# Designing a minibinder against a bacterial CoA-binding domain protein

The binder covers a surface built from both ends of the target's chain, a bacterial CoA-binding domain-containing protein. The N-terminal residues lie beside a glycine-proline loop and the last helix, and a patch bearing a tyrosine extends the site. The binder, 69 residues long, meets this surface mainly with its second and third helices.

Target sequence: MLSEETIYSFLNARSLAVFGVSRDPEKYGYKVYKTLKEKWLRVFAINPRADEVDGDPVYPNLHALPETPEAIVTVVPPEVTKQVVTDVLAAGIRKIWMQPGSEHEEAVRQAQESGATVVHGGPCIMVVAKTHLR

Starting binder: MTERERILAEIDEKRAFLRENGVLTDAIQELIDDAKGQRPGDNSQEQLNIVRATLRYYAALAERRRRAA

Here is the predicted structure of the unmutated complex.
Amino acid sequence: MLSEETIYSFLNARSLAVFGVSRDPEKYGYKVYKTLKEKWLRVFAINPRADEVDGDPVYPNLHALPETPEAIVTVVPPEVTKQVVTDVLAAGIRKIWMQPGSEHEEAVRQAQESGATVVHGGPCIMVVAKTHLR
Amino acid sequence: MTERERILAEIDEKRAFLRENGVLTDAIQELIDDAKGQRPGDNSQEQLNIVRATLRYYAALAERRRRAA
Repeated sequence: MLSEETIYSFLNARSLAVFGVSRDPEKYGYKVYKTLKEKWLRVFAINPRADEVDGDPVYPNLHALPETPEAIVTVVPPEVTKQVVTDVLAAGIRKIWMQPGSEHEEAVRQAQESGATVVHGGPCIMVVAKTHLR
Repeated sequence: MTERERILAEIDEKRAFLRENGVLTDAIQELIDDAKGQRPGDNSQEQLNIVRATLRYYAALAERRRRAA
């Protein structure tokens, strides 16, 4: 069971990047992105197969971002999450939220061993953000 | 019973539990409604699985807090 301290530590991040943003309003990755844009001042969308969402830029990868985000959220399949976590840790990012359905056991272990704050195991950032942030 | 029907039954059970314990928020209800509004298929199944995992987490959290009170 994740501690509330782990969740709140993530929520204090000033900027986020979301991996797996979709242009389709019916897709989970779109809904996550739009919810986070309502709650954070700086939210970047990452998807190698899209270049915009609702007029906002979508970046192909972490290195294309205009700045290094403090935290990241994954809404990608677990096998993709594994590679994302490797890249994110190499960039020095240590706040990682894996949405339900995006978790990978080895990615969680790898990130935790590197000292990262890792949210996994069921919490949905849309629910948490709407419940705990203004 | 189909897999979809089993998932929906658990979602309804967990939703009732959260309601009885006063922690069924509008955000959680919206998540449930969005997933149930999808047409049956692989994407709908995946979204229902996501909702079930989320509700399991909040149900466990609610039970933990009740025991601590």

All structures and binding outcomes here come from computational prediction, not from measurement. Each candidate makes substitutions in the running best, initially the starting binder, and is compared with it.

## The face of the third helix

The first candidate changes Ile50 to Phe, Tyr58 to Leu and Arg65 to His, and scores far below the starting binder. Originally, Ile50 rests against the target's Tyr28 and Pro100, Tyr58 lies on its Val127, and Arg65 forms a salt bridge with its Glu4. The candidate cannot be placed reliably on the target, and the loss cannot be assigned to any one substitution.

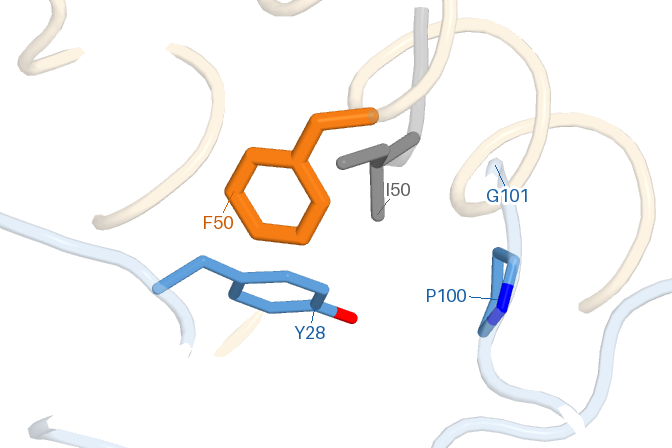
Ile50 to Phe, overlaid on the earlier pose near Tyr28 and Pro100, with the old side chain gray, the new one orange and target residues blue. Throughout, dashed lines are the polar contacts of just the one model drawn; the text follows the consensus of the predictions, so the two can differ.

Ala60 to Val leaves predicted binding about the same. Alanine only grazes the target's Met1, whereas valine sits against it. Extra contact with a chain terminus, often a mobile region, may be worth little.

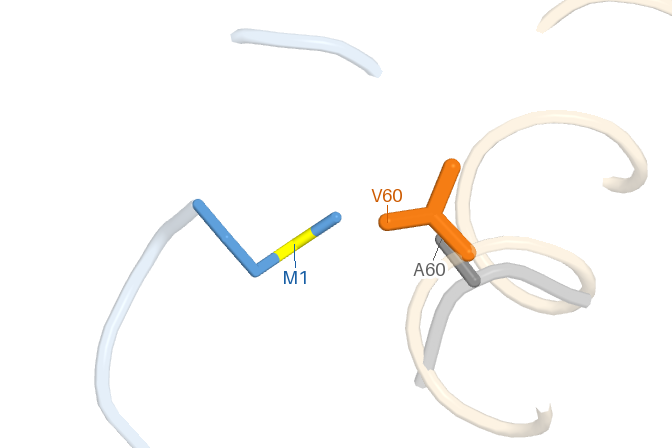
Ala60 to Val beside the target's Met1.

With Ala53 to Thr and Tyr58 to Leu, the binder is predicted to bind far more weakly. Ala53 lightly touches the target's Pro100 and Gly122, and Tyr58 covers its Val127; after the change, no dependable pose emerges. Threonine may crowd the loops, but Leu58 is common to both large losses so far and is also a suspect.

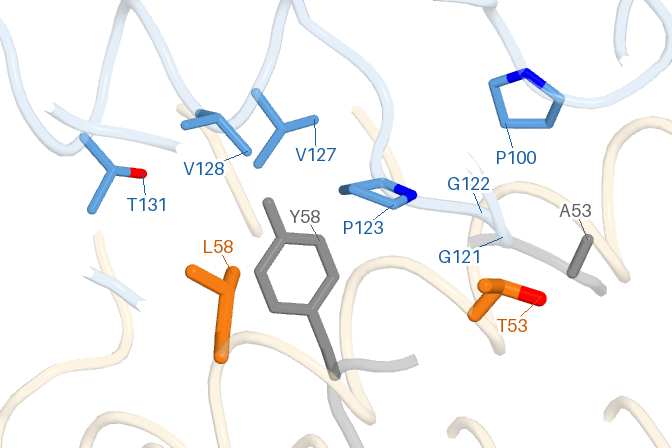
Ala53 to Thr and Tyr58 to Leu, with the target's Pro100, Gly122 and Val127.

Ile50 to Met is predicted to strengthen binding, and this candidate becomes the running best. Both side chains contact the target's Tyr28 and Pro100, so a change of partners does not explain the gain. Methionine is unbranched and flexible, and plausibly fits against the two rings more closely.

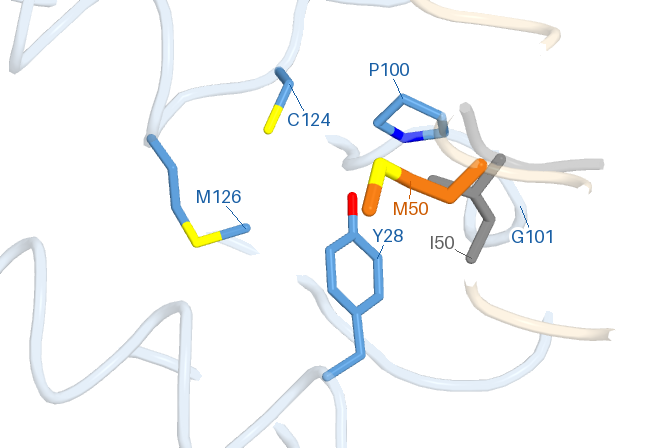
Ile50 to Met among the target's Tyr28, Pro100 and Cys124.

## The connecting loop and the target's N-terminus

Next come Ile28 to Val, Gln38 to Leu and Arg64 to Gln, which together score below the running best. The binder's Val28 keeps its contact with the target's Val127. Leu38 presses on the target's Glu26, which Gln38 by now only brushes, and Gln64 moves closer to its Met1. However, the binder's Thr54 loses a hydrogen bond to the target's Gly122 backbone. That loss, or setting leucine against a charged residue, could contribute.

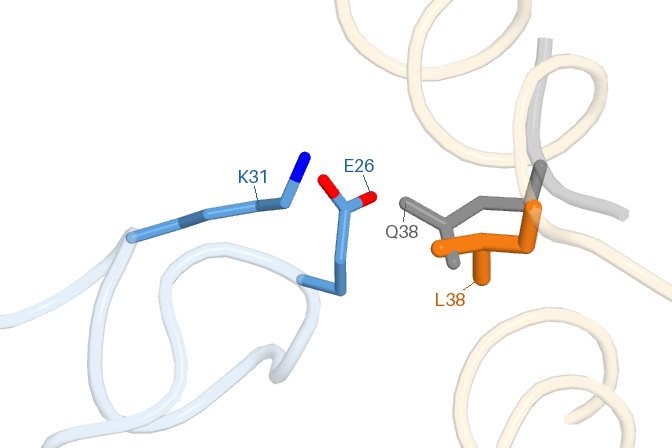
Gln38 to Leu near the target's Glu26 and Lys31.

Gln38 to Glu, Gln47 to Gly and Tyr57 to Trp give a candidate predicted to bind more tightly, and all three are carried forward. Tyr57 lay against the target's Met1, Gly122 and Pro123. Trp57 keeps Pro123, reaches Leu2, Glu4 and Ile7, and hydrogen-bonds to the Leu2 backbone. Its indole offers both a broad nonpolar face and an NH donor.

Glu38 and Gly47 only skim the target's Tyr28, and Gln47's hydrogen bond to the target's Lys31 is gone. The binder's Asp34 now forms a salt bridge with that lysine and a hydrogen bond to Tyr28, which the binder's Glu46 also contacts. Meanwhile the binder's Ile28 leaves Val127, and Thr54 loses its Gly122 bond, evidently a tolerable loss here. The gain belongs to the three substitutions as a set.

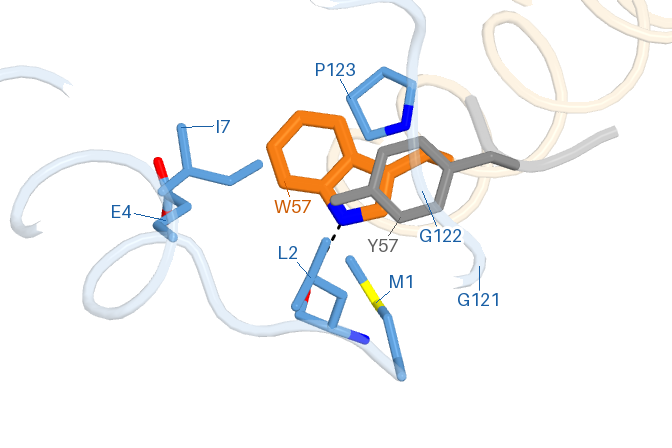
Tyr57 to Trp with the target's Met1, Leu2, Glu4, Ile7 and Pro123.

## Along the target's last helix

Changing Leu31 to Ala, Tyr58 to Lys and Arg64 to His is predicted to weaken binding greatly. In the running best, Leu31 lies against the target's Cys124 and Val127, Tyr58 covers Val127 and hydrogen-bonds to His132, and Arg64 touches Met1. The candidate has no trustworthy pose. Shrinking one of Val127's partners while charging another probably removes much of its nonpolar cover.

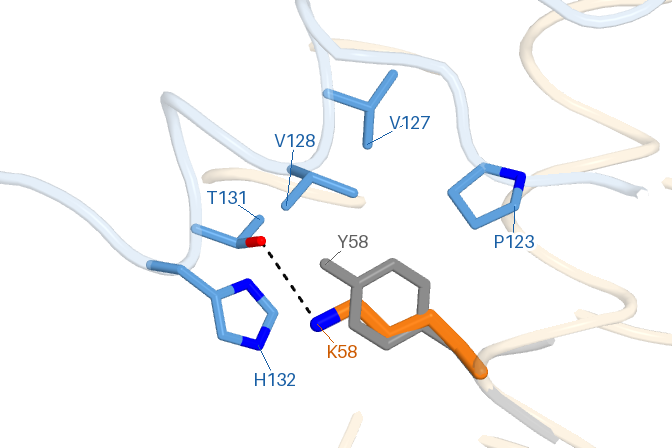
Tyr58 to Lys near the target's Val127, Thr131 and His132.

The combination of Leu31 to Asn, Asp34 to Asn and Tyr58 to Val also scores far below the running best. Again the binder's placement is uncertain. It trades the leucine over the target's Cys124 and Val127 for a polar amide, removes the charge paired with the target's Lys31, and drops the ring that reaches His132. Any of these could be costly.

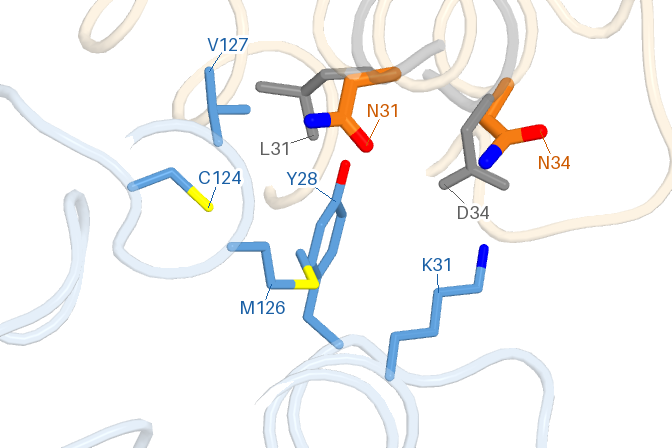
Leu31 to Asn and Asp34 to Asn, with the target's Tyr28, Lys31, Cys124 and Val127.

Glu30 to Leu, on its own, is predicted to weaken binding. Glu30 forms a salt bridge with the target's Lys130, while leucine finds no lasting partner. The charge pair appears to be useful even at the edge of the site.

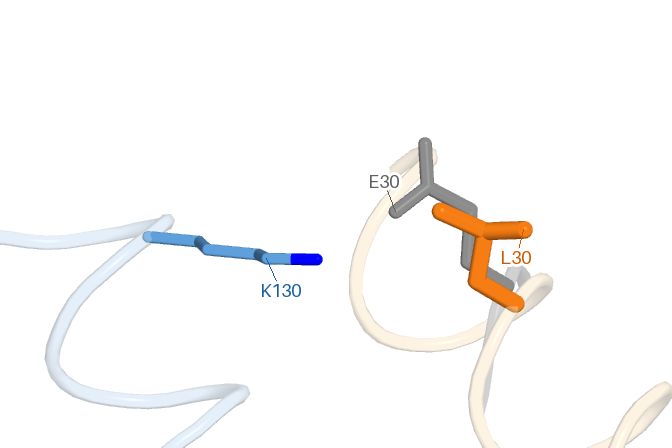
Glu30 to Leu beside the target's Lys130.

## The binder's loop and the target's Tyr28

Pro40 to Asp with Gly41 to Asp scores above the running best and takes its place. Neither position makes steady contact with the target before or after, and the binder's Asp34 loses its hydrogen bond to the target's Tyr28. The contacts do not explain the gain; altered loop shape or overall charge are possibilities.

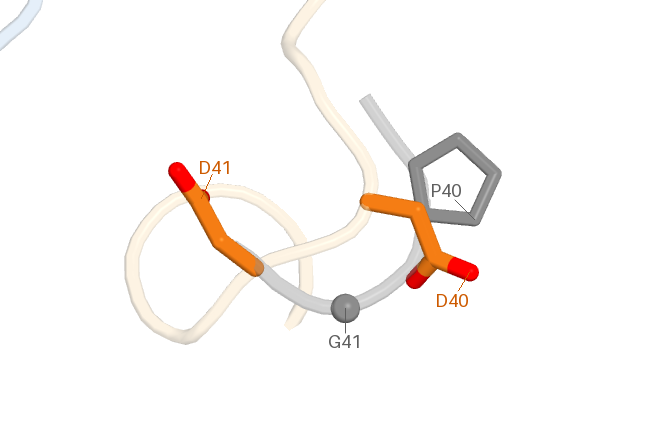
Pro40 to Asp and Gly41 to Asp, with no target residue near enough to draw.

Arg39 to Glu and Glu46 to Gln make little difference to predicted binding and are not kept. Position 39 stays clear of the target, and Gln46 leans on the target's Tyr28 as glutamate did, suggesting that this contact needs no charge. The binder's Asn43 gains contact with Tyr28 and a hydrogen bond to the target's Glu26 backbone, without net benefit.

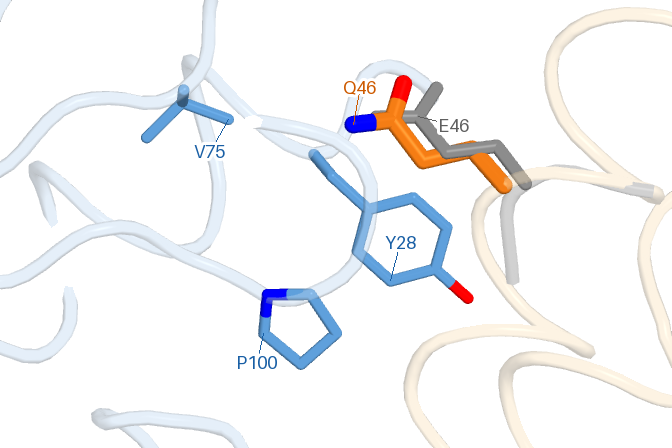
Glu46 to Gln near the target's Tyr28 and Pro100.

## Binder positions 57 and 58

Returning Trp57 to Tyr scores far below the running best. Tyrosine retains the target's Met1, Gly122 and Pro123 but gives up Glu4, Ile7 and the Leu2 backbone bond. The binder's Thr54 also shifts: it leaves Pro123 and Val127, and its hydrogen bond moves from the Cys124 backbone to Gly122. This single substitution isolates tryptophan's value in the present design and suggests that it drove much of the earlier joint gain.

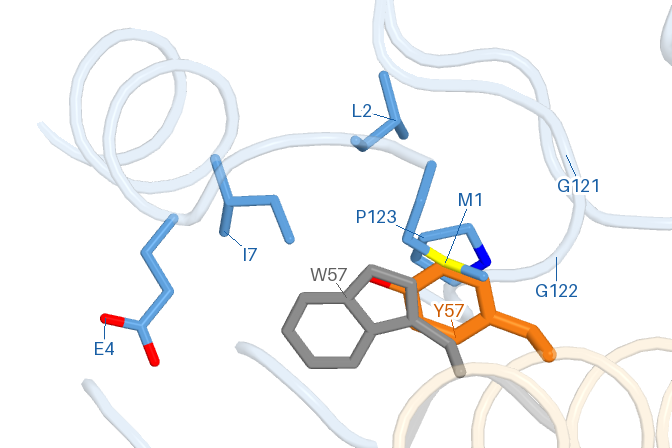
Trp57 to Tyr with the target's Leu2, Glu4, Ile7 and Pro123.

For Tyr58 to Ile, the prediction is much weaker binding. Tyrosine covers the target's Val127 and hydrogen-bonds to His132, whereas the isoleucine candidate has no reliable pose. Hydrophobicity alone seems insufficient: the ring's reach, its hydroxyl or both probably matter. Losing Tyr58 could therefore account for the earlier drops involving Leu, Lys and Val here, leaving their companion substitutions unjudged.

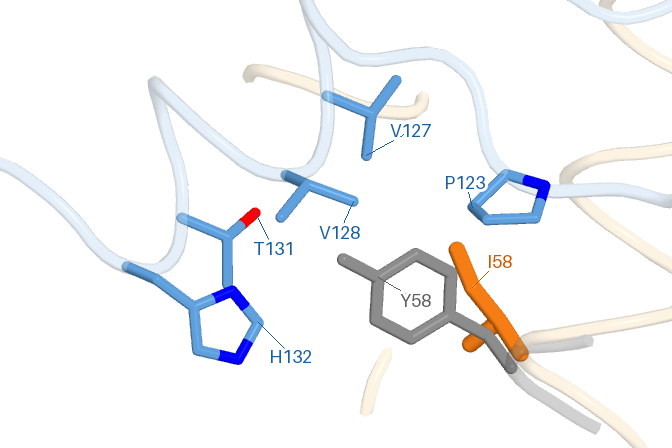
Tyr58 to Ile near the target's Val127 and His132.

Trp57 to Leu together with Ala60 to Phe is predicted to bind far more weakly. Trp57 spans the target's N-terminal residues and Pro123, with Ala60 now against Met1; the new pair yields no convincing complex. Leucine lacks the indole's breadth and donor, though crowding by phenylalanine cannot be excluded.

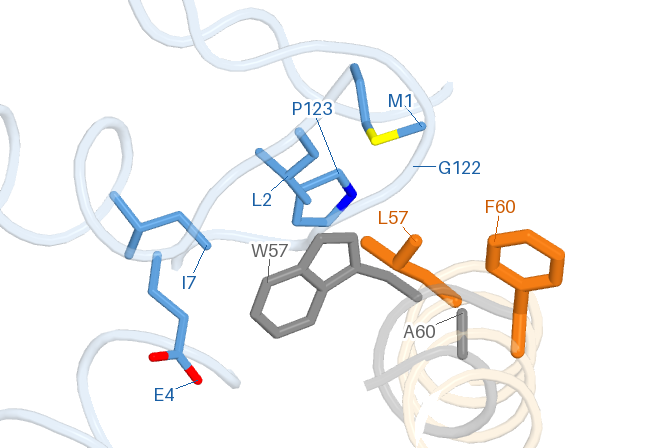
Trp57 to Leu and Ala60 to Phe, with the target's Met1, Leu2, Ile7 and Pro123.

Trp57 to Met alone likewise scores far below the running best, with the binder's position unresolved. Methionine cannot donate a side-chain hydrogen bond to the target's Leu2 backbone, and is probably too slender to cover both Ile7 and Pro123. The side chain favored at position 50 does not suit this site.

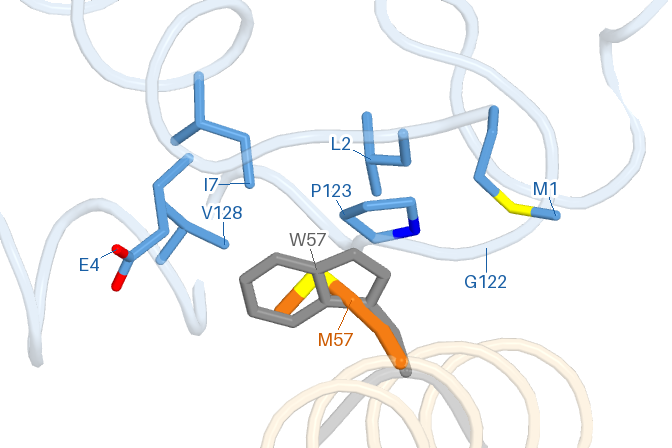
Trp57 to Met among the target's Leu2, Ile7 and Pro123.

## Around the target's Pro100, Cys124 and Met1

Met50 to Ser is predicted to weaken binding sharply. In the running best, Met50 touches the target's Tyr28, Pro100 and Cys124. Serine stays against Tyr28 and Pro100 and even hydrogen-bonds to the tyrosine, but falls short of Cys124. A new polar bond apparently cannot replace the lost nonpolar bulk.

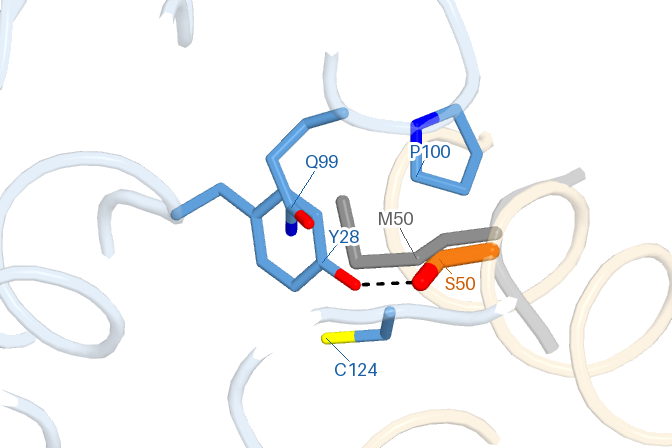
Met50 to Ser with the target's Tyr28, Pro100 and Cys124.

Glu38 to Ala and Met50 to Gly score far below the running best. Ala38 loses glutamate's contact with the target's Tyr28, Gly50 hardly reaches Tyr28 or Pro100, and the binder's Ala27 comes off Val127. An emptied site at position 50 fits the serine result, although glycine may also destabilize the helix and Ala38 may contribute.

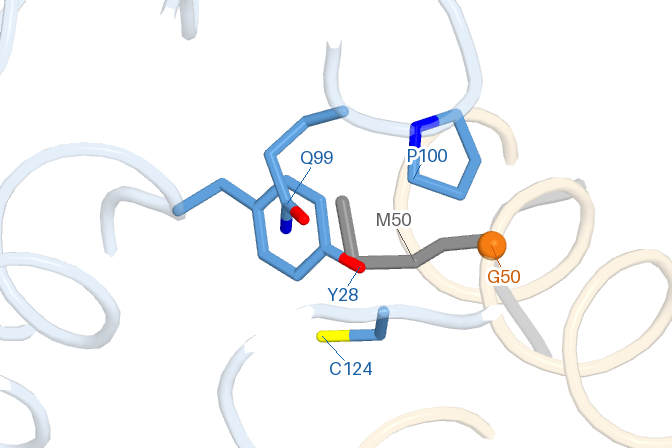
Met50 to Gly with the target's Tyr28, Pro100 and Cys124.

With Leu31 to Ile, the candidate is predicted to bind more weakly. Isoleucine keeps the target's Val127 but loses Cys124. The two side chains are isomers, so shape is the likely cause: leucine branches farther from the backbone.

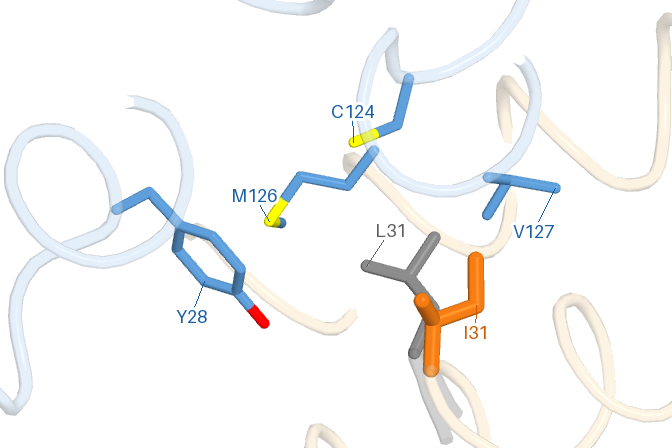
Leu31 to Ile near the target's Cys124 and Val127.

Arg64 to Tyr scores about level with the running best and is not adopted. Tyrosine lies against the target's Met1, which arginine here only grazes. As with Val60, more contact at this terminus brings no clear predicted gain.

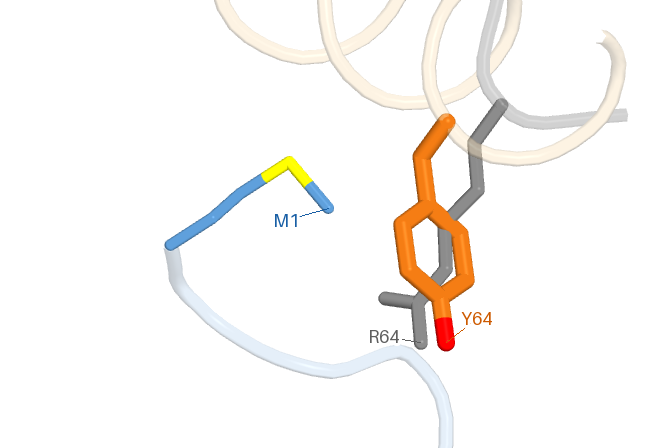
Arg64 to Tyr beside the target's Met1.

## What this surface asks of a binder

The best design overall carries Gln38 to Glu, Pro40 to Asp, Gly41 to Asp, Gln47 to Gly, Ile50 to Met and Tyr57 to Trp. It scores far above the starting binder, and its interface is predicted with confidence.

Final binder: MTERERILAEIDEKRAFLRENGVLTDAIQELIDDAKGERDDDNSQEGLNMVRATLRWYAALAERRRRAA

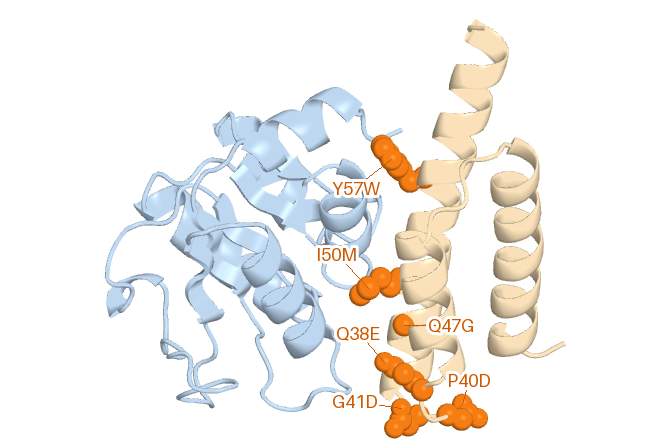
The final complex, with the target pale blue, the binder pale orange and side chains that differ from the start as orange spheres.

The predictions favor an interface carried by binder positions 50, 57 and 58. Position 50 suits a long, flexible, nonpolar methionine among the target's Tyr28, Pro100 and Cys124. Position 57 favors tryptophan, spanning the target's Ile7 and Pro123 and bonding to its Leu2 backbone. Position 58 favors tyrosine, covering the target's Val127 and reaching its His132.

In support, the predictions favor the binder's Leu31 against the target's Cys124 and Val127, and its Glu30 opposite Lys130. The aspartates at 40 and 41 are favored as a pair, for unclear reasons. The binder's Thr54 bond to the Cys124 backbone and Arg65 salt bridge to Glu4 appear in the final model, though neither residue was substituted alone.

The predictions argue against very small side chains at 50, smaller or nonaromatic replacements at 57, nonaromatic replacements at 58, isoleucine at 31 and loss of the charge at 30. Adding bulk against the target's Met1 offers little expected benefit.